# Mutating an antibody Fv against glutaredoxin

Target, glutaredoxin from Pseudomonadota: MDVNERIESQLRSHPVLLYMKGTPDFPQCGFSAQTVAALRAVGKPFAYVNIFEDPEVREGLKTYSNWPTYPQLYVNGELIGGCDIALEMYHSGELKTVLESASPPPAEGASGEPLSS

Starting Fv, with heavy (HC) and light (LC) chains each numbered sequentially: VH: EVQLLESGGGLVQPGGSLRLSCAASGFTFKNNAMSWVRQAPGKGLEWVSSIMSIIGLTYYADSVKGRFTISRDNSKNTLYLQMNSLRAEDTAVYYCARFPLQVYRGESPDNVWGQGTTVTVSS VL: QAVLTQPASLSASPGASASLTCTLRSGMNLDDYFFYWYQQKPGSPPQYLLRYYSDSNKQQGSGVPSRFSGSKDASANAGILLISGLQSEDEADYYCMIMNGLRYVFGGGTKLTVL

Structure prediction before any mutation:
């Protein structure tokens, strides 16, 4: 499958999707860790992709979004930004509003869920 | 063919208001972030504002924040810039631009500029 | 300090090459940015030339001749637009742009004279 098709499928399947270094429970860079912390503080469920485990997506997403760094946060398939923007939006209250505009939340208790095949 | 057509420019006094429009065609407008860029006479290019496609987040240059409002009407394929509290330094040609952020299949990745509309702020 | 610095003018002979620089502010990391380049002739809107992040991640604008190319110079912390085989119609103003946090920043522009 073409990497752009994989990326588009991921974005269509998950209203809030974080491409990050590591996992939400074990982030492997400070920017990814801070972004996860902001998302968890808002309390809305999100899916993630650990780009260290998917080199094709890691390189392909830079071209797909014209955004060469990680993390990358998507809501309803649209790039919201990286760590700096997510934190700015968290402190202003805007992140909560944006996450609430996504598809209805999944069943209770889901947060930071991995993509599964 | 991607086309962007600006309108609404003119002569206005300081403190006045204008609303610019940009009619878009040849691409899926609702999927694309849109921007305004201006150029004062004899000067360089200055980014003014952008609006995202799906969620509609907006971003402004510091020089216009609080005075200008970017908006879009996806049903009309039209981008707007409401300019309030205009100053002499806002005198410029204003360009509508598409700077693709995400590249969707079947869409051109090219940056596209309109022809511009002139705003003159003068007593 | 300006985010992007371009020399105000540059001259080069027909058939030669011109290397136009776009220097990032001190402390900004070259690897964090795509460089976008635009050509503007008098009385006309800017025209998109190309974008460059790396040799494996770049895009030439539709109809833009291959003699226009992008690169980066790590020692100068700069994006580069190379124009080879200069022609008289290449005489124009050239702007670089980056995206920084979903906000765009233009360089001041370089007036290229072909003489």
């Amino acid at each position: 499958m073409d990497v752009n098709e994989r990326i588009e499928s991921q974005l269509r399947s998950h209203p809030v999707l974080l491409y990050m270094k590591g996992t939400p429970d074990f982030p492997q860079c400070g920017f990814s860790a801070q972004t996860v912390a902001a998302l968890r503080a808002v309390g809305k469920p999100f899916a993630y992709v650990n780009i260290f485990e998917d080199p094709e997506v890691r390189e392909g997403l830079k071209t797909y979004s014209n955004w060469p760094t990680y993390p990358q946060l998507y809501v309803n398939g649209e790039l919201i930004g990286g760590c700096d923007i997510a934190l700015e939006m968290y402190h202003s209250g805007e992140l909560k509003t944006v996450l609430e505009s996504a598809s209805p939340p999944p069943a209770e208790g889901a947060s930071g869920e991995p993509l599964s095949s | 063919e991607v086309q962007l057509l600006e309108s609404g420019g003119g002569l206005v006094q300081p403190g006045g208001s204008l609303r610019l429009s940009c009619a878009a065609s040849g691409f899926t407008f609702k999927n694309n972030a849109m921007s305004w860029v201006r150029q004062a006479p004899g000067k360089g290019l200055e980014w003014v504002s952008s609006i995202m496609s799906i969620i509609g987040l907006t971003y402004y240059a510091d020089s216009v924040k609080g005075r200008f409002t970017i908006s879009r009407d996806n049903s009309k394929n039209t981008l707007y810039l409401q300019m309030n509290s205009l100053r002499a330094e806002d005198t410029a040609v204003y360009y509508c631009a598409r700077f693709p952020l995400q590249v969707y299949r079947g869409e051109s990745p090219d940056n596209v500029w309109g022809q511009g509309t002139t705003v003159t702020v003068s007593s | 300090q300006a985010v992007l610095t371009q020399p105000a003018s540059l001259s080069a002979s027909p058939g030669a090459s011109a290397s136009l620089t776009c220097t990032l502010r001190s402390g900004m990391n070259l690897d964090d940015y795509f460089f976008y380049w635009y050509q503007q002739k008098p009385g006309s809107p800017p025209q998109y030339l190309l974008r460059y992040y790396s040799d494996s991640n770049k895009q030439q604008g539709s109809g833009v001749p291959s003699r226009f190319s992008g690169s980066k110079d790590a020692s100068a912390n700069a994006g580069i637009l190379l124009i080879s085989g200069l022609q008289s119609e290449d005489e124009a103003d050239y702007y670089c742009m980056i995206m920084n946090g979903l906000r765009y920043v233009f360089g001041g522009g370089t007036k290229l004279t072909v003489l």

All structures and binding effects here are computed, not measured.

## Design 1

Q: Do LC D32→F and LC Y53→D make the binder stickier?

A: No, it is predicted to be far less sticky. Originally, LC D32 rests on target T69 and LC Y53 on target P68. The variant has no reliable pose. Aspartate may suit proline's nonpolar ring poorly, but either mutation could be responsible.

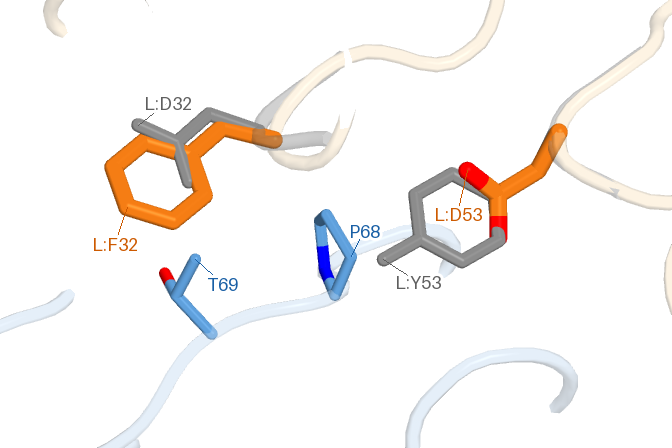
LC D32→F and LC Y53→D are overlaid on the earlier pose near target P68 and T69, with old side chains gray, new ones orange and target residues blue. Only one of the repeated predictions is pictured each time, with dashes for its possible hydrogen bonds; only those that persist from model to model count as bonds in the text.

## Design 2

Q: Where does HC L57→D with LC Y36→T land relative to the parent sequence?

A: Below it in predicted binding. HC L57 lies against target I80, M89 and V98, while LC Y36 grazes target N66. The variant cannot be placed confidently. A short carboxylate may fit that greasy patch badly, though the mutations are not separated.

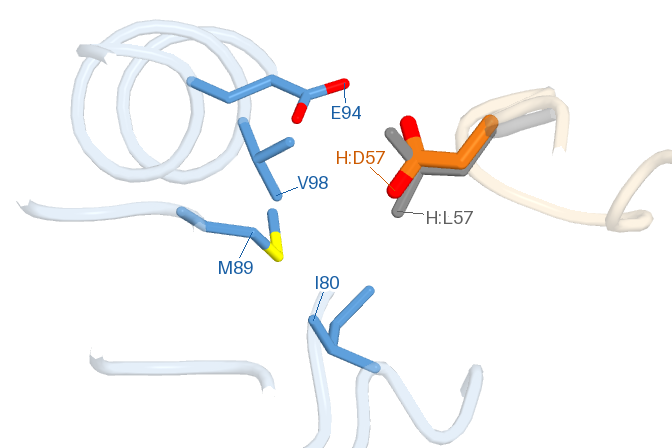
HC L57→D is overlaid on the earlier pose beside target I80, M89, E94 and V98.

## Design 3

Q: Which binds more strongly, HC S53→P with HC I55→G or the parent sequence?

A: The parent sequence, by a large predicted margin. Both original residues hydrogen-bond to target E78, and HC I55 also covers target V75, I80 and V98. No dependable pose emerges. Glycine removes that hydrophobic cover, a plausible cost, but the pair obscures each mutation's share.

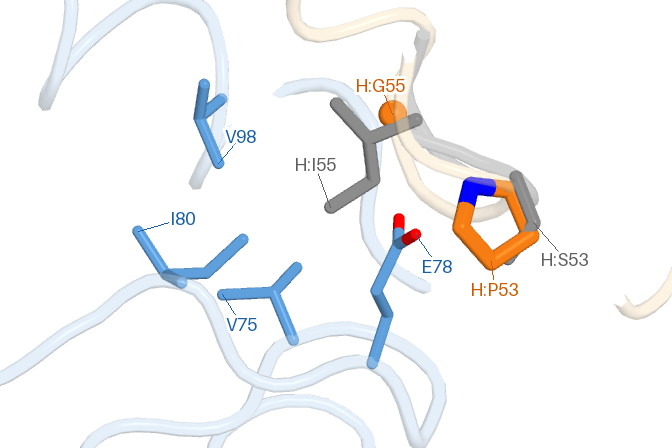
HC S53→P and HC I55→G are overlaid on the earlier pose near target V75, E78, I80 and V98.

## Design 4

Q: Does HC R105→P reduce the binder's hold on the target?

A: Yes, the predicted hold is reduced. The arginine lies against E5 in a target helix and forms a salt bridge with it. The variant's pose is uncertain, but proline lacks both the charge and the reach, which probably matters.

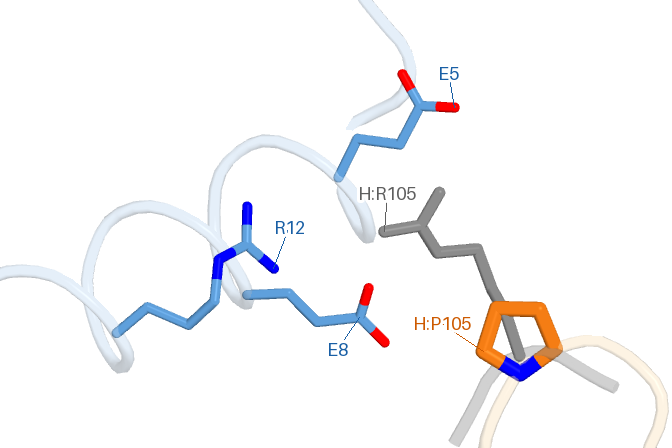
HC R105→P is overlaid on the earlier pose near target E5, E8 and R12.

## Design 5

Q: Does LC D31→L make the binder stickier?

A: No, it is predicted to be less sticky. The aspartate only brushes target P68, and the variant has no trustworthy pose. The contacts do not explain the loss.

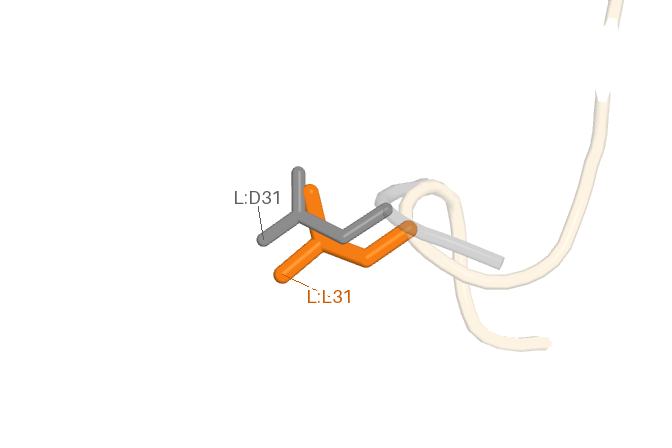
LC D31→L is shown, with no target residue close enough to draw.

## Design 6

Q: Where does HC Y104→R with LC Y53→L land relative to the parent sequence?

A: Above it in predicted binding, so both mutations carry forward. HC 104 skims target E8, Y64 and G77 before and after. LC L53 keeps the contact with target P68, and HC Q102 gains one with target S65. Arginine may complement the nearby acid, and leucine may suit proline, but neither can be credited alone.

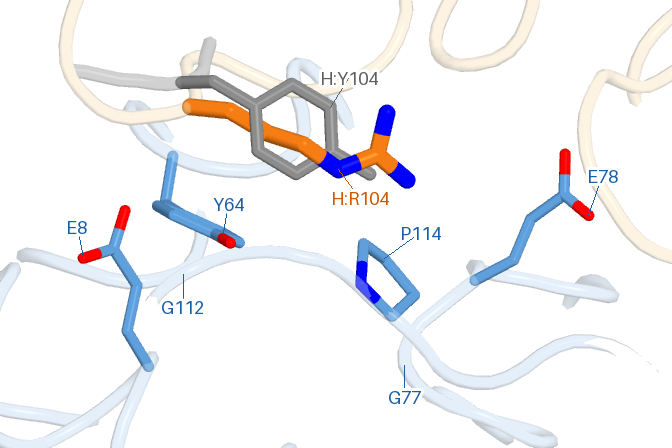
HC Y104→R is shown near target E8, Y64, G77 and E78.

## Design 7

Q: Which binds more strongly, HC S53→N with LC F34→D or the parent sequence?

A: The parent sequence is predicted to be far stronger. HC S53 hydrogen-bonds to target E78, and LC F34 presses against target K62, N66 and P68. The variant's placement is unresolved. Losing the aromatic surface may hurt, and the asparagine could contribute too.

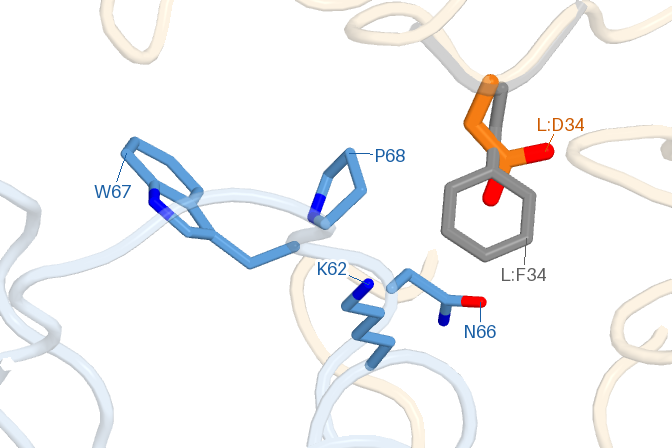
LC F34→D is overlaid on the earlier pose beside target K62, N66, W67 and P68.

## Design 8

Q: Do HC M52→G and LC R51→T reduce the binder's hold?

A: Yes, the predicted hold drops sharply. HC M52 leans on target E78, while LC R51, a framework residue, touches and hydrogen-bonds to target N66. There is no reliable new pose. Both replacements are probably too short to reach those partners, though their separate costs are unknown.

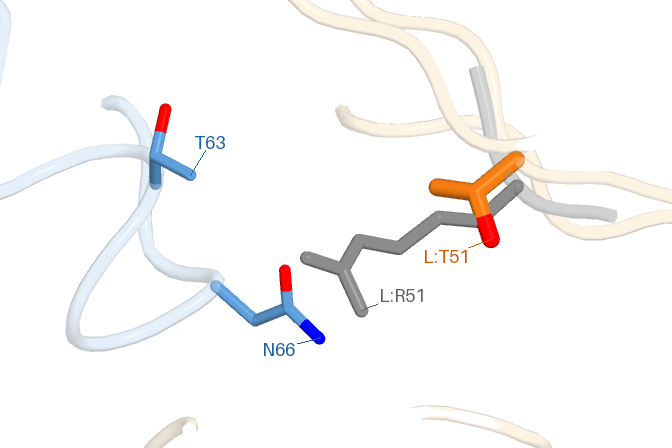
LC R51→T is shown near target T63 and N66.

## Design 9

Q: Does HC Q102→M make the binder stickier?

A: No, it is predicted to be far less sticky. This CDR-H3 glutamine nestles against target Y64 and S65 and hydrogen-bonds to the backbone of target G77 and L79. The variant cannot be positioned with confidence. Methionine is similar in size but has no amide, suggesting that those bonds matter more than bulk.

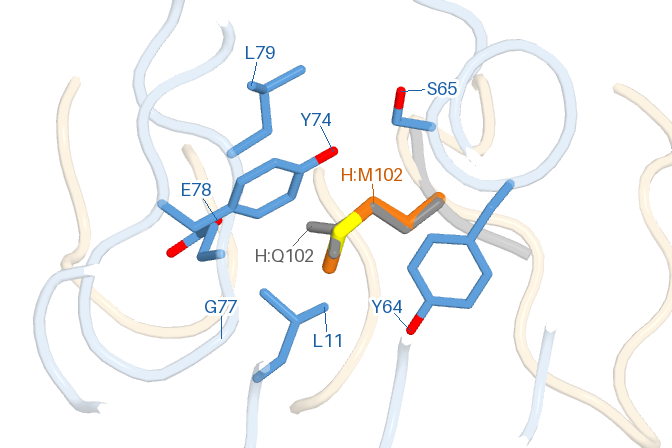
HC Q102→M is shown among target Y64, S65, G77 and L79.

## Design 10

Q: Where does LC F34→G land relative to the parent sequence?

A: Below it in predicted binding. The phenyl ring covers target K62, N66 and P68, and without it the pose is uncertain. This lone mutation supports the idea that CDR-L1 needs a broad side chain here, although glycine may also loosen the loop.

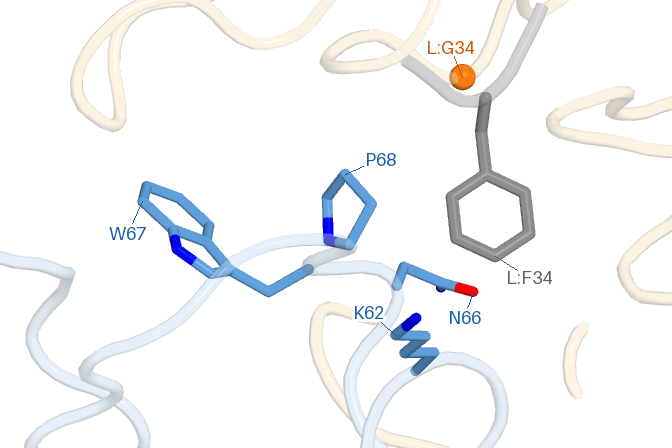
LC F34→G is shown beside target K62, N66, W67 and P68.

## Design 11

Q: Which binds more strongly, HC I55→L or the parent sequence?

A: The variant is predicted to be stronger and becomes the parent sequence. Leucine retains the contact with target V75 and the backbone hydrogen bond to target E78, but gives up target I80 and V98. HC L57 also loses its packing against target I80, M89 and E94. These losses leave the improvement unexplained.

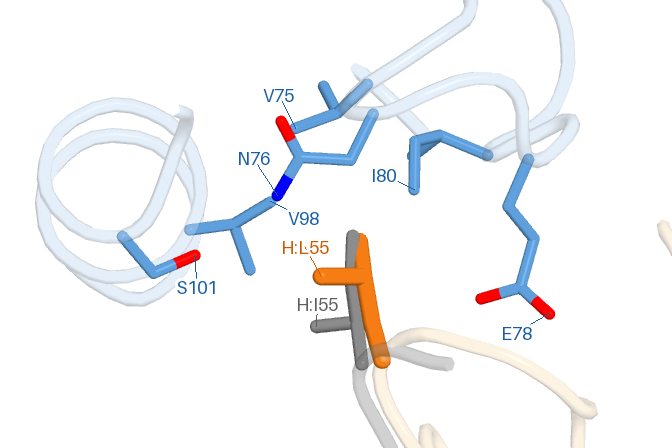
HC I55→L is shown near target V75, E78, I80 and V98.

## Design 12

Q: Does HC L101→Y reduce the binder's hold?

A: Yes, the predicted hold weakens. Tyrosine keeps the contact with target L79 and the backbone-to-backbone bond with target N66, but loses another backbone hydrogen bond to N66. It adds a hydrogen bond to target E78, and HC L57 regains target I80. The larger ring may disturb the fit around N66 enough to outweigh those gains.

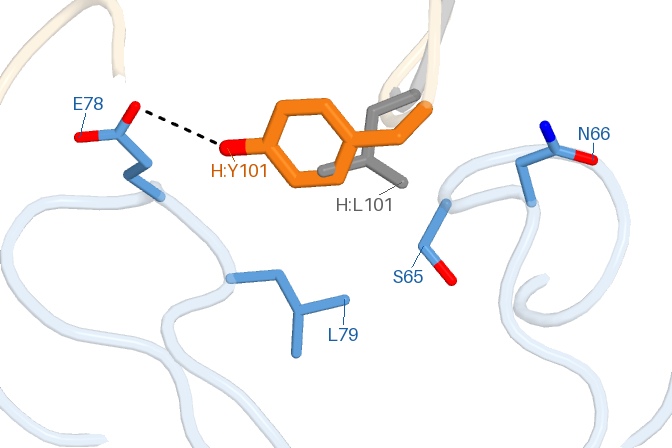
HC L101→Y is shown near target S65, N66, E78 and L79.

## Design 13

Q: Does HC K30→S make the binder stickier?

A: Yes, it is predicted to be stickier, and the mutation is kept. Neither lysine nor serine at this CDR-H1 position touches the target consistently, so the contacts offer no explanation.

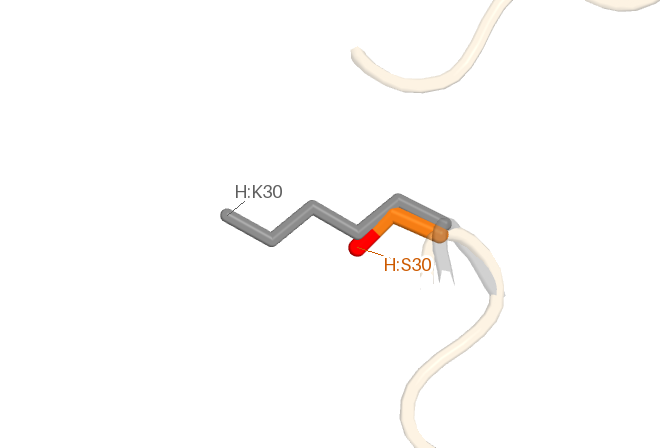
HC K30→S is shown, with no target residue close enough to draw.

## Design 14

Q: Where does HC R105→Y with LC R103→E land relative to the parent sequence?

A: Far below it in predicted binding. HC R105 forms the salt bridge with target E5, while LC R103 now only grazes target E88. No dependable pose emerges. One mutation removes a charge pair and the other may set acid against acid, so both could contribute.

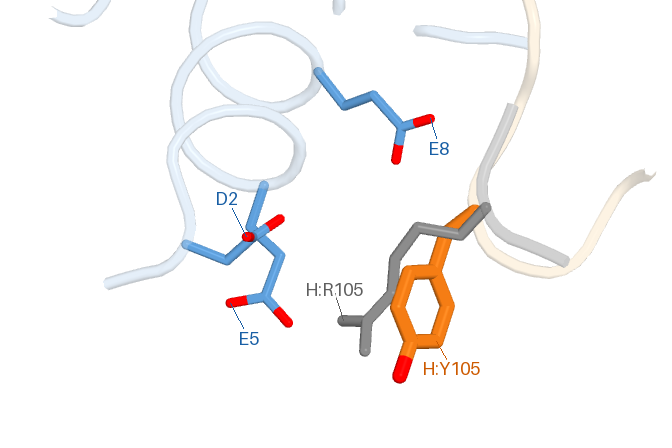
HC R105→Y is shown near target D2, E5 and E8.

## Design 15

Q: Which binds more strongly, HC L57→R or the parent sequence?

A: The parent sequence is predicted to be stronger. Its leucine lightly touches target I80, E94 and V98. Arginine lies against target M89 and forms a salt bridge with target E94, but HC M52 loses its contact with target E78. The bridge may not repay that rearrangement of CDR-H2.

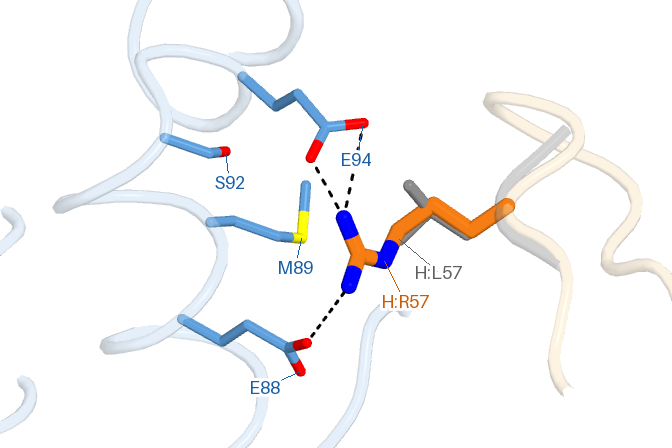
HC L57→R is shown near target E88, M89, S92 and E94, with the old binder overlaid on the new pose.

## Design 16

Q: Do HC S53→P and HC L57→R reduce the binder's hold?

A: No, the predicted hold becomes firmer, and both are kept. Proline gives up serine's hydrogen bonds to target E78 and merely brushes it, while HC L55 gains packing there. Arginine trades leucine's light contacts for target M89, this time without the salt bridge. Since arginine alone scores worse, proline appears to help in this setting, perhaps by shaping CDR-H2.

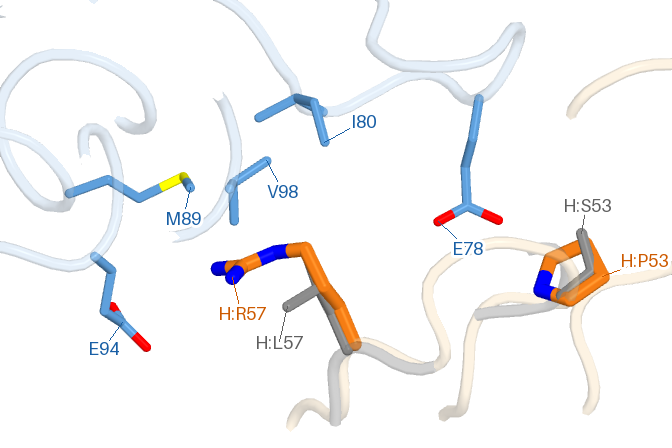
HC S53→P and HC L57→R are shown near target E78, I80, M89, E94 and V98.

## What the target wants

Design 16 is the best overall, predicted to bind far better than the start. It carries HC K30→S, S53→P, I55→L, L57→R and Y104→R, plus LC Y53→L.

Final sequence: VH: EVQLLESGGGLVQPGGSLRLSCAASGFTFSNNAMSWVRQAPGKGLEWVSSIMPILGRTYYADSVKGRFTISRDNSKNTLYLQMNSLRAEDTAVYYCARFPLQVRRGESPDNVWGQGTTVTVSS VL: QAVLTQPASLSASPGASASLTCTLRSGMNLDDYFFYWYQQKPGSPPQYLLRYLSDSNKQQGSGVPSRFSGSKDASANAGILLISGLQSEDEADYYCMIMNGLRYVFGGGTKLTVL

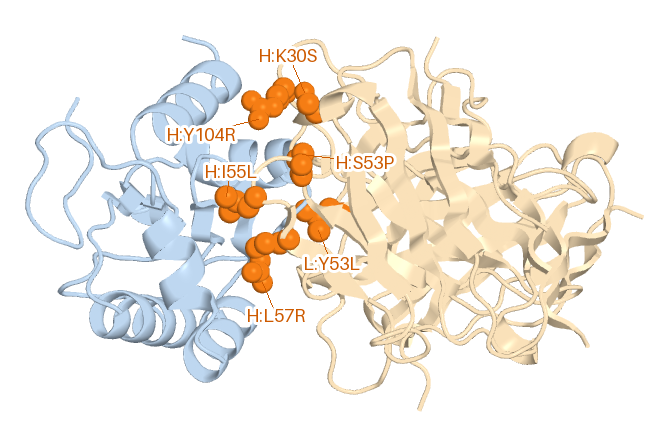
The final complex shows the target in pale blue, the binder in pale orange and the mutated side chains as orange spheres.

The predictions favor preserving the core of CDR-H3: an amide at HC 102 for the backbone of target G77 and L79, leucine rather than tyrosine at HC 101, and arginine at HC 105 for target E5. The loop's backbone also bonds to target Y64 and N66.

On the light chain, they favor nonpolar cover for target P68 from LC F34 and L53. The final model also has LC Y36 and R51 hydrogen-bonding to target N66, and LC M99 and L102 against target W67.

In CDR-H2, they favor HC M52 and L55 around target E78, with arginine at HC 57 when proline accompanies it at HC 53. Serine is preferred to lysine at HC 30, for no evident reason.

They disfavor designs that put glycine at packing positions or introduce acids beside nonpolar or acidic target residues. An added hydrogen bond or salt bridge is no guarantee of better predicted binding when existing contacts are lost.